# Designing a minibinder for a bacterial BLUF domain-containing protein

Target sequence: MTSDESVGDLVHYIYASAATEEFTPEELDELLSVARWNNEELGVTGMLLYEKGSFFQILEGRPEVVGPLYEKISADKRHSKLIKLIFEPIEARSFANWSMGRAAVSTKQLSEIEGLNDFFQSGRCFTELDDGRAKKLLQSFKEGRWRAAIGE

Starting binder: MKLTKKEMKAIAKRLANATDEEIKEIAKEYGLVFSPNIIMIIKNYGSKAAYYLVKKAYELMEAQQ

Folding the sequences together gives this model.
């Protein structure tokens, strides 16, 4: 029953972007509050990371919902660079507990992730991720202490 | 200045349907200043977001008086 309900009706969109201006903590709180309201209405779940002017974002939901949401965000010219990293069907939500979760992680903490050490130590931001590194970053936040860092 | 709930909803609707420059001008009419990031949130999420942000900005201005 569970696998039938998940397959074919769920996708995730994973993307990175660079903000034209850095977000203050207050502005991030505003973004998260607004995204949570919107995502709850749409049946969207996910999480984001923000570090030094760039975002890594995961949206989960039905394709007819997540697709238009992504298109609206991507049309905003205040992103200096927006990179679609992964769009694919999924069998189940990985972040079902959150309409929009956030893990407040530093560059130092990100460089502790297996397979991403050199990437973040070199000072590269999320918009410089390739698909393989993006998958590894996603997988890191699905379980363990990294998942435990996700909050509201 | 004091805004009623109906006025804040009307402002929010105007903001949600406005260009970036219009948002700045509308905000000035009511003594509000929105950063480019806040304008982006309004543009991405529409009038409900605009209402929340107008209300919060107004409350913050009063708290800092």
């Amino acid at each position: 029953m569970t696998s039938d309900e998940s397959v074919g009706d769920l996708v995730h969109y994973i993307y990175a972007s660079a903000a034209t201006e850095e977000f203050t903590p207050e502005e991030l709180d505003e973004l998260l509050s607004v995204a949570r309201w919107n995502n709850e209405e749409l049946g969207v779940t996910g999480m984001l990371l923000y570090e030094k002017g760039s975002f890594f974002q995961i949206l989960e939901g039905r394709p007819e919902v997540v697709g238009p949401l992504y298109e609206k965000i991507s049309a905003d010219k205040r992103h200096s660079k927006l990179i679609k990293l992964i769009f694919e069907p999924i069998e189940a939500r990985s972040f079902a507990n959150w309409s929009m979760g956030r893990a407040a992680v530093s560059t130092k903490q990100l460089s502790e992730i297996e397979g991403l050490n050199d990437f973040f130590q070199s000072g590269r931001c999320f918009t410089e991720l390739d698909d393989g590194r993006a998958k590894k970053l996603l997988q890191s936040f699905k379980e363990g202490r990294w998942r435990a860092a996700i909050g509201e | 200045m004091k805004l009623t709930k109906k006025e804040m909803k009307a402002i929010a609707k105007r903001l949600a349907n406005a260009t970036d420059e219009e948002i700045k001008e509308i905000a000035k009419e009511y003594g509000l200043v929105f950063s480019p990031n806040i304008i982006m949130i309004i543009k991405n999420y529409g009038s409900k977001a605009a209402y929340y942000l107008v209300k919060k900005a107004y409350e913050l201005m009063e708290a800092q008086q």

Nothing here is measured in a lab: all structures and outcomes are computational predictions.

## 1. Asn37Ala + Met40Ala

The binder's Asn37 hydrogen-bonds to the target's Glu27 and the backbone of Glu21 and Glu22, while Met40 rests against Phe23, Asp76 and Arg78. What happens when both become alanine?

Result: Predicted binding is greatly reduced, and no reliable complex emerges. Lost hydrogen bonds, lost packing or both could be responsible.

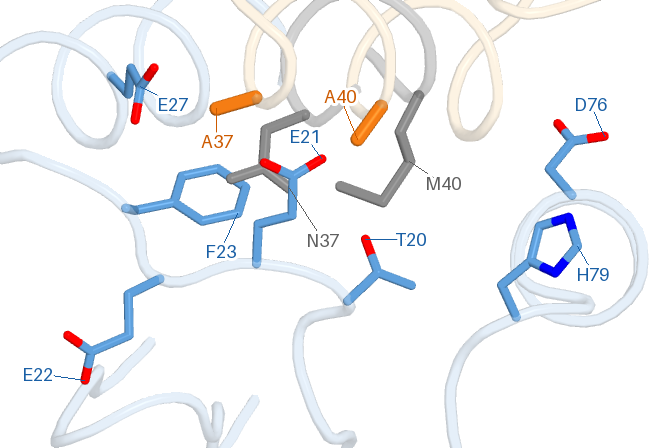
Asn37Ala + Met40Ala near Glu21, Phe23, Glu27 and Asp76, with old side chains gray, new ones orange and target residues blue. These views use one predicted model apiece and draw its polar contacts as dashes; the text follows the consensus of the predictions, so the two can differ.

## 2. Tyr45Ala + Ala49Leu

The binder's Tyr45 covers the target's Val34, Ala35 and Asn38, and Ala49 also meets Val34. Can bulk move from one position to the other?

Result: The variant is expected to be a much weaker binder, with no dependable placement. Removing the ring may leave a gap, or leucine may crowd Val34.

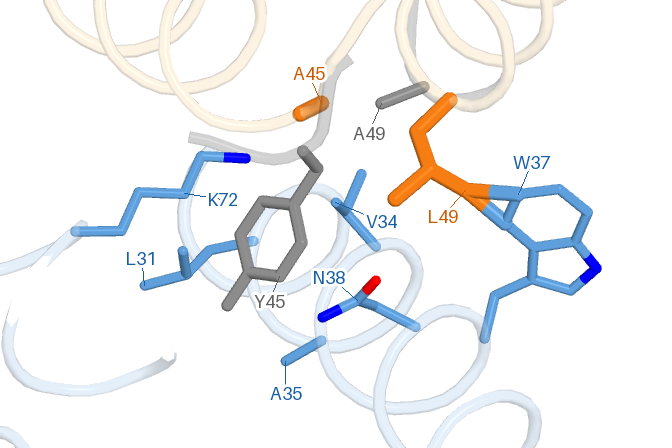
Tyr45Ala + Ala49Leu near target Val34, Ala35 and Asn38.

## 3. Pro36Ser + Asn44Leu

In the binder's third helix, Pro36 touches the target's Glu21, and Asn44 grazes Lys72, Ile73 and Asp76. How do serine and leucine compare?

Result: Predicted binding is improved, making this the baseline. Ser36 makes only faint contact, while Leu44 lies against Lys72 and Ile73 and forms a backbone hydrogen bond to Lys72. That nonpolar packing plausibly helps, though neither substitution is tested alone.

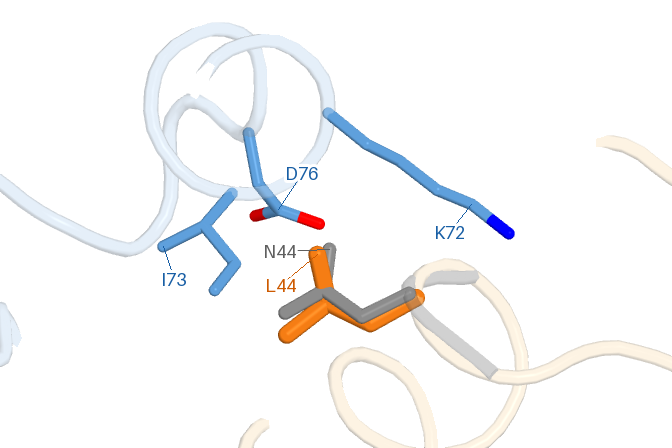
Asn44Leu beside target Lys72, Ile73 and Asp76.

## 4. Asn37Tyr + Ile38Asn

Next to the hydrogen-bonding Asn37, the binder's Ile38 leans on the target's Glu27 and Glu30. What do an aromatic ring and an amide do here?

Result: The variant is predicted to bind more weakly. Tyr37 bonds to the Glu21 backbone but not to Glu22 or Glu27. Asn38 gains a hydrogen bond to Glu30 as binder Tyr52 loses one, and Leu44 leaves Ile73. The new contacts apparently fail to repay these losses.

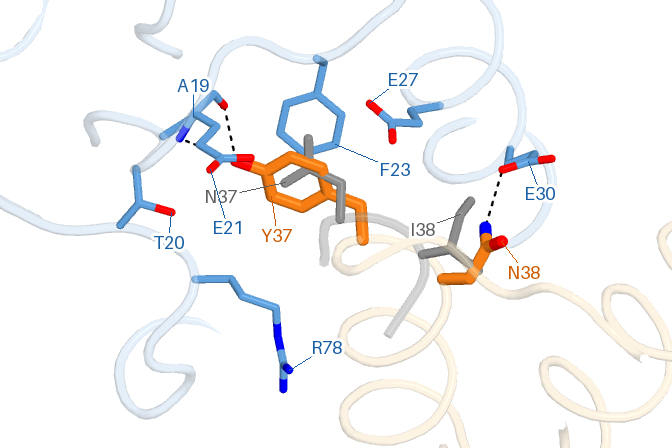
Asn37Tyr + Ile38Asn near target Glu21, Phe23, Glu27 and Glu30.

## 5. Asn37Asp

The amide of binder Asn37 bonds to the target's backbone and Glu27. Can a carboxylate of similar shape stand in?

Result: The substitution is predicted to be strongly deleterious, leaving the binder's position uncertain. Aspartate cannot donate side-chain hydrogen bonds, and nearby glutamates probably repel it.

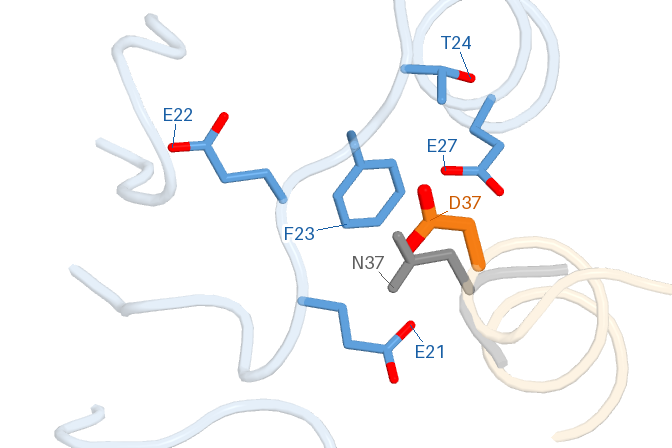
Asn37Asp, laid onto the earlier design's pose, near target Glu21, Glu22 and Glu27.

## 6. Asn37Ala

Binder Asn37 also rests on the target's Phe23 and Glu27. What if it alone shrinks to alanine?

Result: Predicted binding is sharply reduced. Ala37 still touches both residues but makes no hydrogen bonds, suggesting that this baseline depends on them.

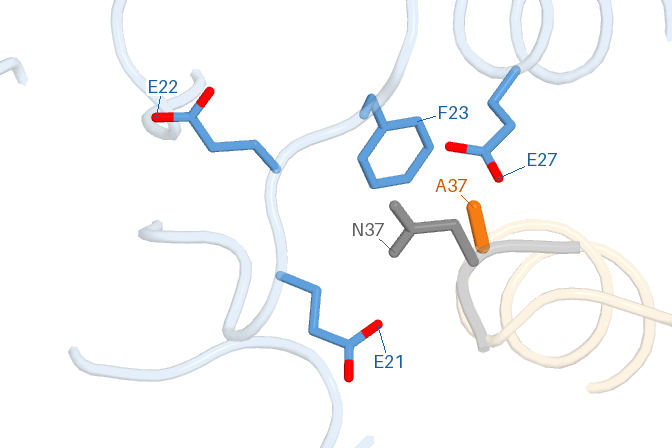
Asn37Ala near target Glu21, Glu22, Phe23 and Glu27.

## 7. Asn37Ala + Ile38Arg + Tyr52Phe

Binder Ile38 contacts the target's Glu27 and Glu30, while Tyr52 bonds to Glu30 and covers Ser33 and Val34. How does alanine at 37 fare when these also change?

Result: The variant is predicted to bind more tightly and becomes the baseline. Arg38 forms salt bridges with Glu27 and Glu30, and Phe52 lies across Glu30, Ser33 and Val34. Since Asn37Ala alone is unfavorable, one or both companions must compensate, plausibly through arginine's attraction to this acidic helix.

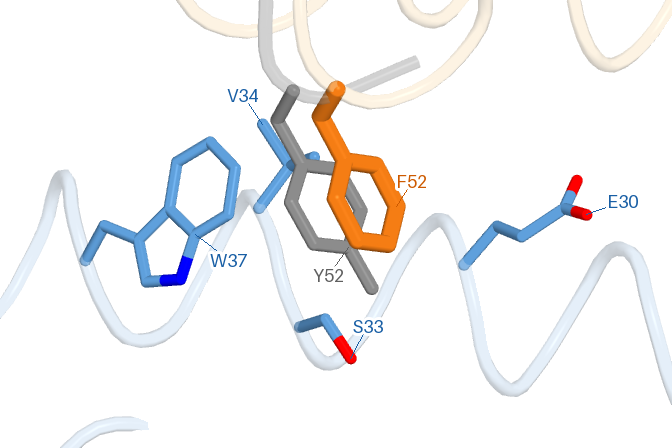
Tyr52Phe beside target Glu30, Ser33, Val34 and Trp37.

## 8. Leu53Arg

Leu53, in the binder's fourth helix, touches the target's Glu30. Does arginine suit this spot?

Result: It is predicted to diminish binding severely, and no trustworthy complex forms. Leucine may support the binder's own helix packing, which a charged group could disturb.

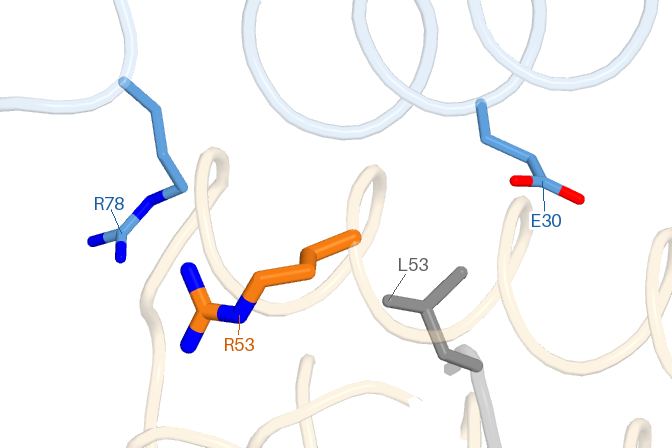
Leu53Arg, laid onto the earlier design's pose, with target Glu30 and Arg78.

## 9. Leu44Gln + Phe52Lys

Binder Leu44 now meets the target's Lys72 and Asp76, and Phe52 spans Glu30, Ser33 and Val34. What follows if both turn polar?

Result: A far weaker binder is expected, with no settled position on the target. Giving up nonpolar surface at either site could explain this.

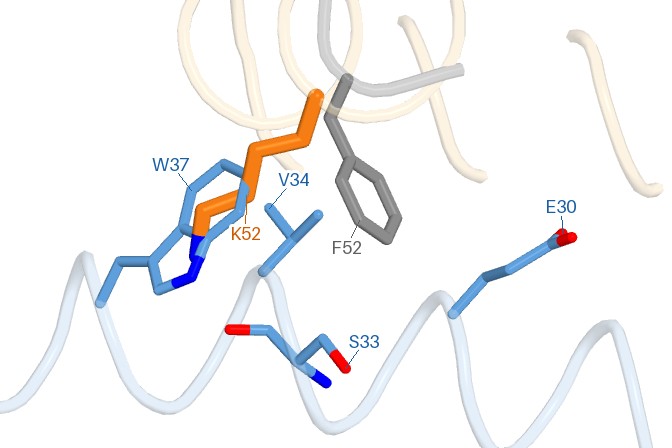
Phe52Lys, laid onto the earlier design's pose, near target Glu30, Ser33, Val34 and Trp37.

## 10. Asp20Asn + Ile39Trp

The target's Arg78 forms a salt bridge with Asp20, in a binder loop, and rests against binder Ile39. What is the effect of neutralizing one and enlarging the other?

Result: Predicted binding is heavily reduced, and the complex cannot be modelled reliably. The missing charge, an oversized ring or both may be the cause.

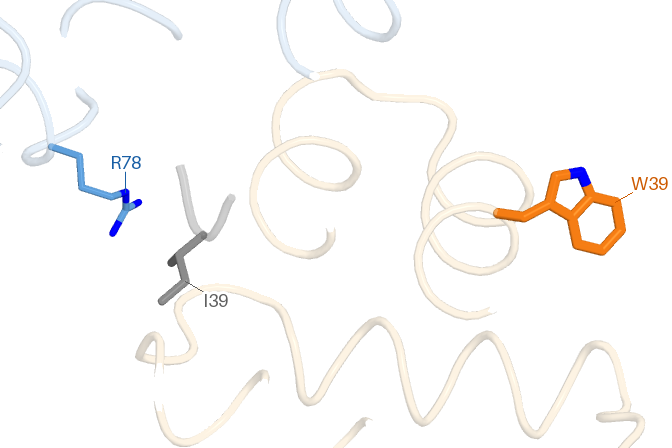
Ile39Trp, laid onto the earlier design's pose, beside target Arg78.

## 11. Ala49Gly

The methyl group of binder Ala49 touches the target's Val34. Does it matter?

Result: Predicted binding is essentially unchanged, and the baseline keeps alanine. Gly49 only brushes Val34, while binder Met40 gains contact with Leu31. The methyl seems to contribute little.

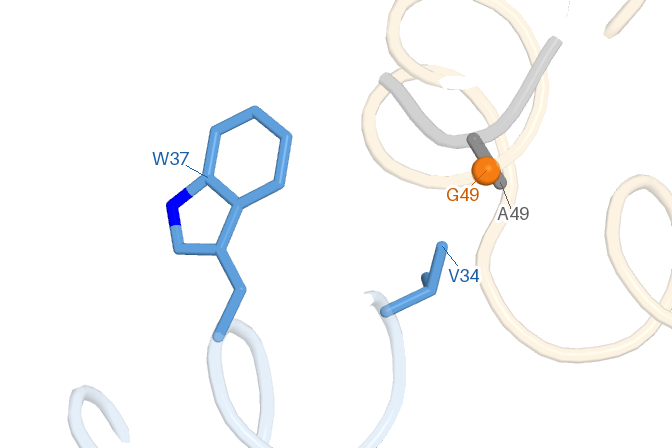
Ala49Gly near target Val34 and Trp37.

## 12. Ser36Asp + Ala37Gln + Leu53Ala

Binder Ser36 skims the target's Thr20, Glu21 and Arg78, Ala37 meets Phe23 and Glu27, and Leu53 touches Glu30. How do an acid, an amide and a methyl perform in their places?

Result: The combination is predicted to be highly deleterious. Gln37 restores hydrogen bonds to the Glu21 and Glu22 backbone, but Asp36 sits near the like-charged Glu21, Ala53 hardly reaches Glu30, and Arg38 loses its salt bridge with Glu27. Repulsion and thinner packing probably outweigh the gain.

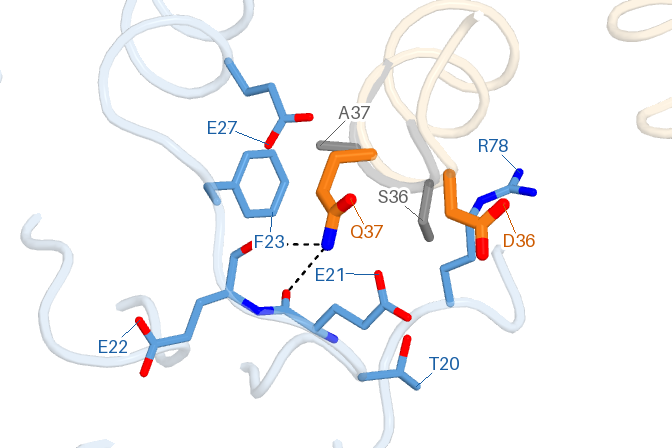
Ala37Gln + Ser36Asp near target Glu21, Glu22, Phe23 and Glu27.

## 13. Ser36Asn + Ala37Tyr

Binder Ser36 and Ala37 face the target's loop from Thr20 to Phe23. What do larger, uncharged residues do there?

Result: The variant is expected to be a weaker binder. Asn36 only grazes Arg78, but Tyr37 bonds to Thr20 and the Glu21 backbone and packs broadly, while Arg38 shifts its packing from Glu27 to Glu30. These contacts do not readily explain the decline.

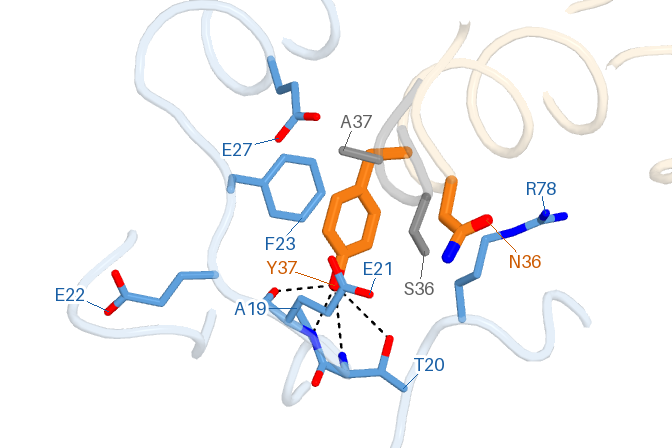
Ala37Tyr + Ser36Asn near target Thr20, Glu21, Phe23 and Arg78.

## 14. Lys24Gln

Lys24, in the binder's second helix, has no lasting contact with the target. Does removing its charge have any effect?

Result: The substitution is predicted to be beneficial and joins the baseline. Gln24 also stays clear of the target, although binder Ser36 now settles against Glu21. Any effect is presumably indirect, and the contacts leave it unexplained.

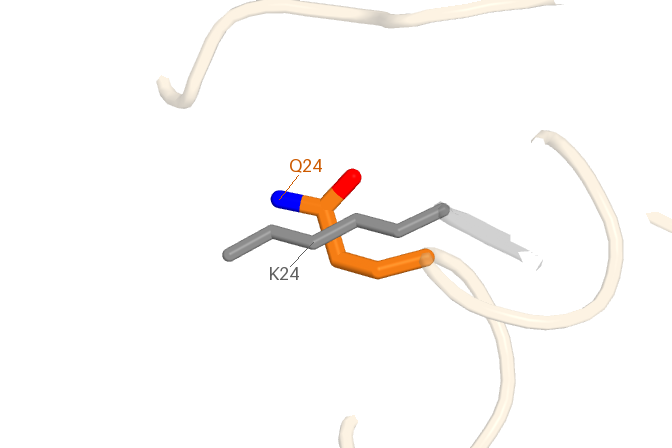
Lys24Gln, with no target residue close enough to be drawn.

## 15. Ile41Met + Leu44Val

Binder Ile41 sits against the target's Glu30, Leu31 and Val34, and Leu44 meets Lys72, Ile73 and Asp76. What comes of reshaping these nonpolar side chains?

Result: The pair is predicted to boost binding and becomes the baseline. Met41 keeps isoleucine's contacts and extends to Phe23 and Glu27, while Val44 preserves those of leucine. Ser36 eases off Glu21. Flexible methionine may fill the space better, though its contribution is not isolated.

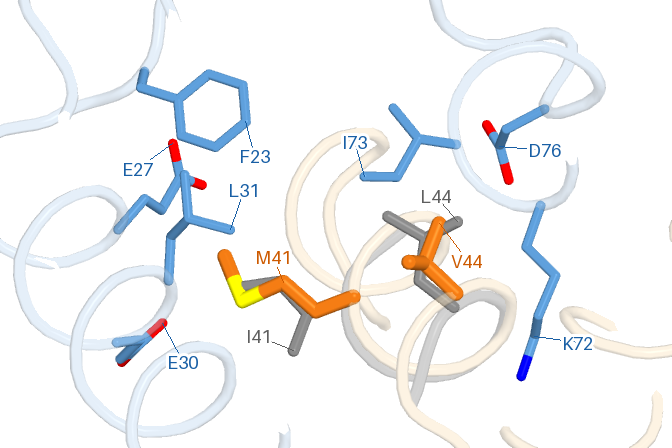
Ile41Met + Leu44Val near target Phe23, Leu31, Lys72 and Ile73.

## 16. Arg38His + Leu53Met

Binder Arg38 now forms salt bridges with the target's Glu26, Glu27 and Glu30, and Leu53 touches Glu30. How do histidine and methionine compare?

Result: Predicted binding is reduced. His38 offers only a hydrogen bond to Glu30, Met53 loses steady contact, and binder Met41, Val44 and Phe52 each give up an interaction. Shorter and mostly neutral, histidine probably cannot replace arginine's charge pairing, although Met53 may share the blame.

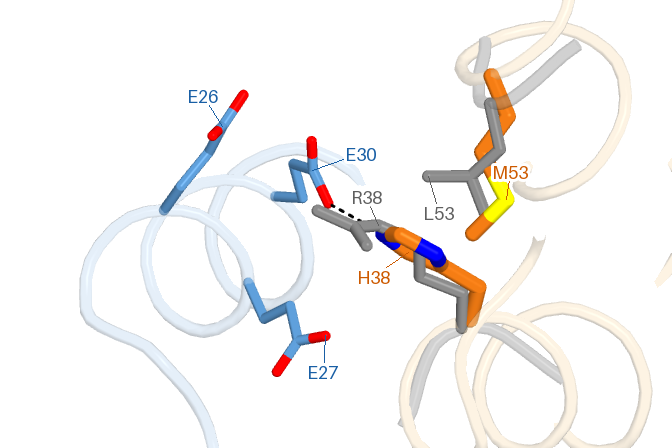
Arg38His + Leu53Met near target Glu26, Glu27 and Glu30.

## 17. Asp20His

Binder Asp20 pairs with the target's Lys77 and Arg78. What changes with histidine?

Result: The variant is predicted to bind more weakly. His20 bonds to Arg78 and rests against it, but the salt bridges vanish. Binder Met41 and Phe52 also slip off Val34 and Trp37, respectively. This basic loop appears to prefer a negative partner.

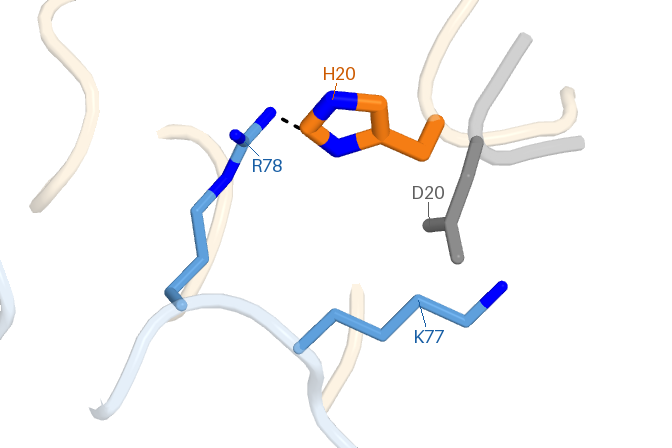
Asp20His beside target Lys77 and Arg78.

## What the target wants from a binder

The best design is variant 15, which carries Lys24Gln, Pro36Ser, Asn37Ala, Ile38Arg, Ile41Met, Asn44Val and Tyr52Phe and is predicted to bind far more tightly than the start.

Final binder: MKLTKKEMKAIAKRLANATDEEIQEIAKEYGLVFSSARIMMIKVYGSKAAYFLVKKAYELMEAQQ

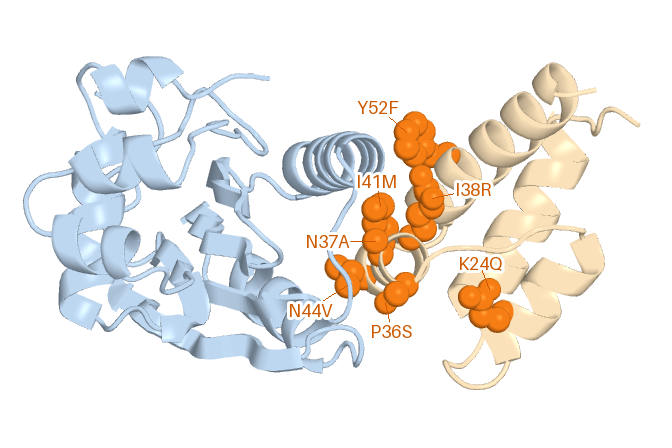
The final complex, with the target pale blue, the binder pale orange and side chains that differ from the start as orange spheres.

The predictions favor complementary charges: binder Arg38 and Lys56 against the target's acidic helix around Glu30, Lys48 against Glu41, and Asp20 against Lys77 and Arg78.

Between these, they favor nonpolar packing. Binder Met40 and Met41 cover the target's Phe23, Val44 meets Ile73, and Ile39 supports Arg78. The rings of Tyr45 and Phe52 flank Val34, with a small residue at binder position 49 and leucine at 53. Many of these preferences rest on combined substitutions, and Lys48 and Lys56 are never varied.

Binder position 37 depends on context: asparagine is favored at first, and alanine does well only alongside Arg38 and Phe52. The predictions disfavor variants with acids at 36 or 37, tyrosine at 37, tryptophan at 39, polar residues at both 44 and 52, arginine at 53, or no charge at 20.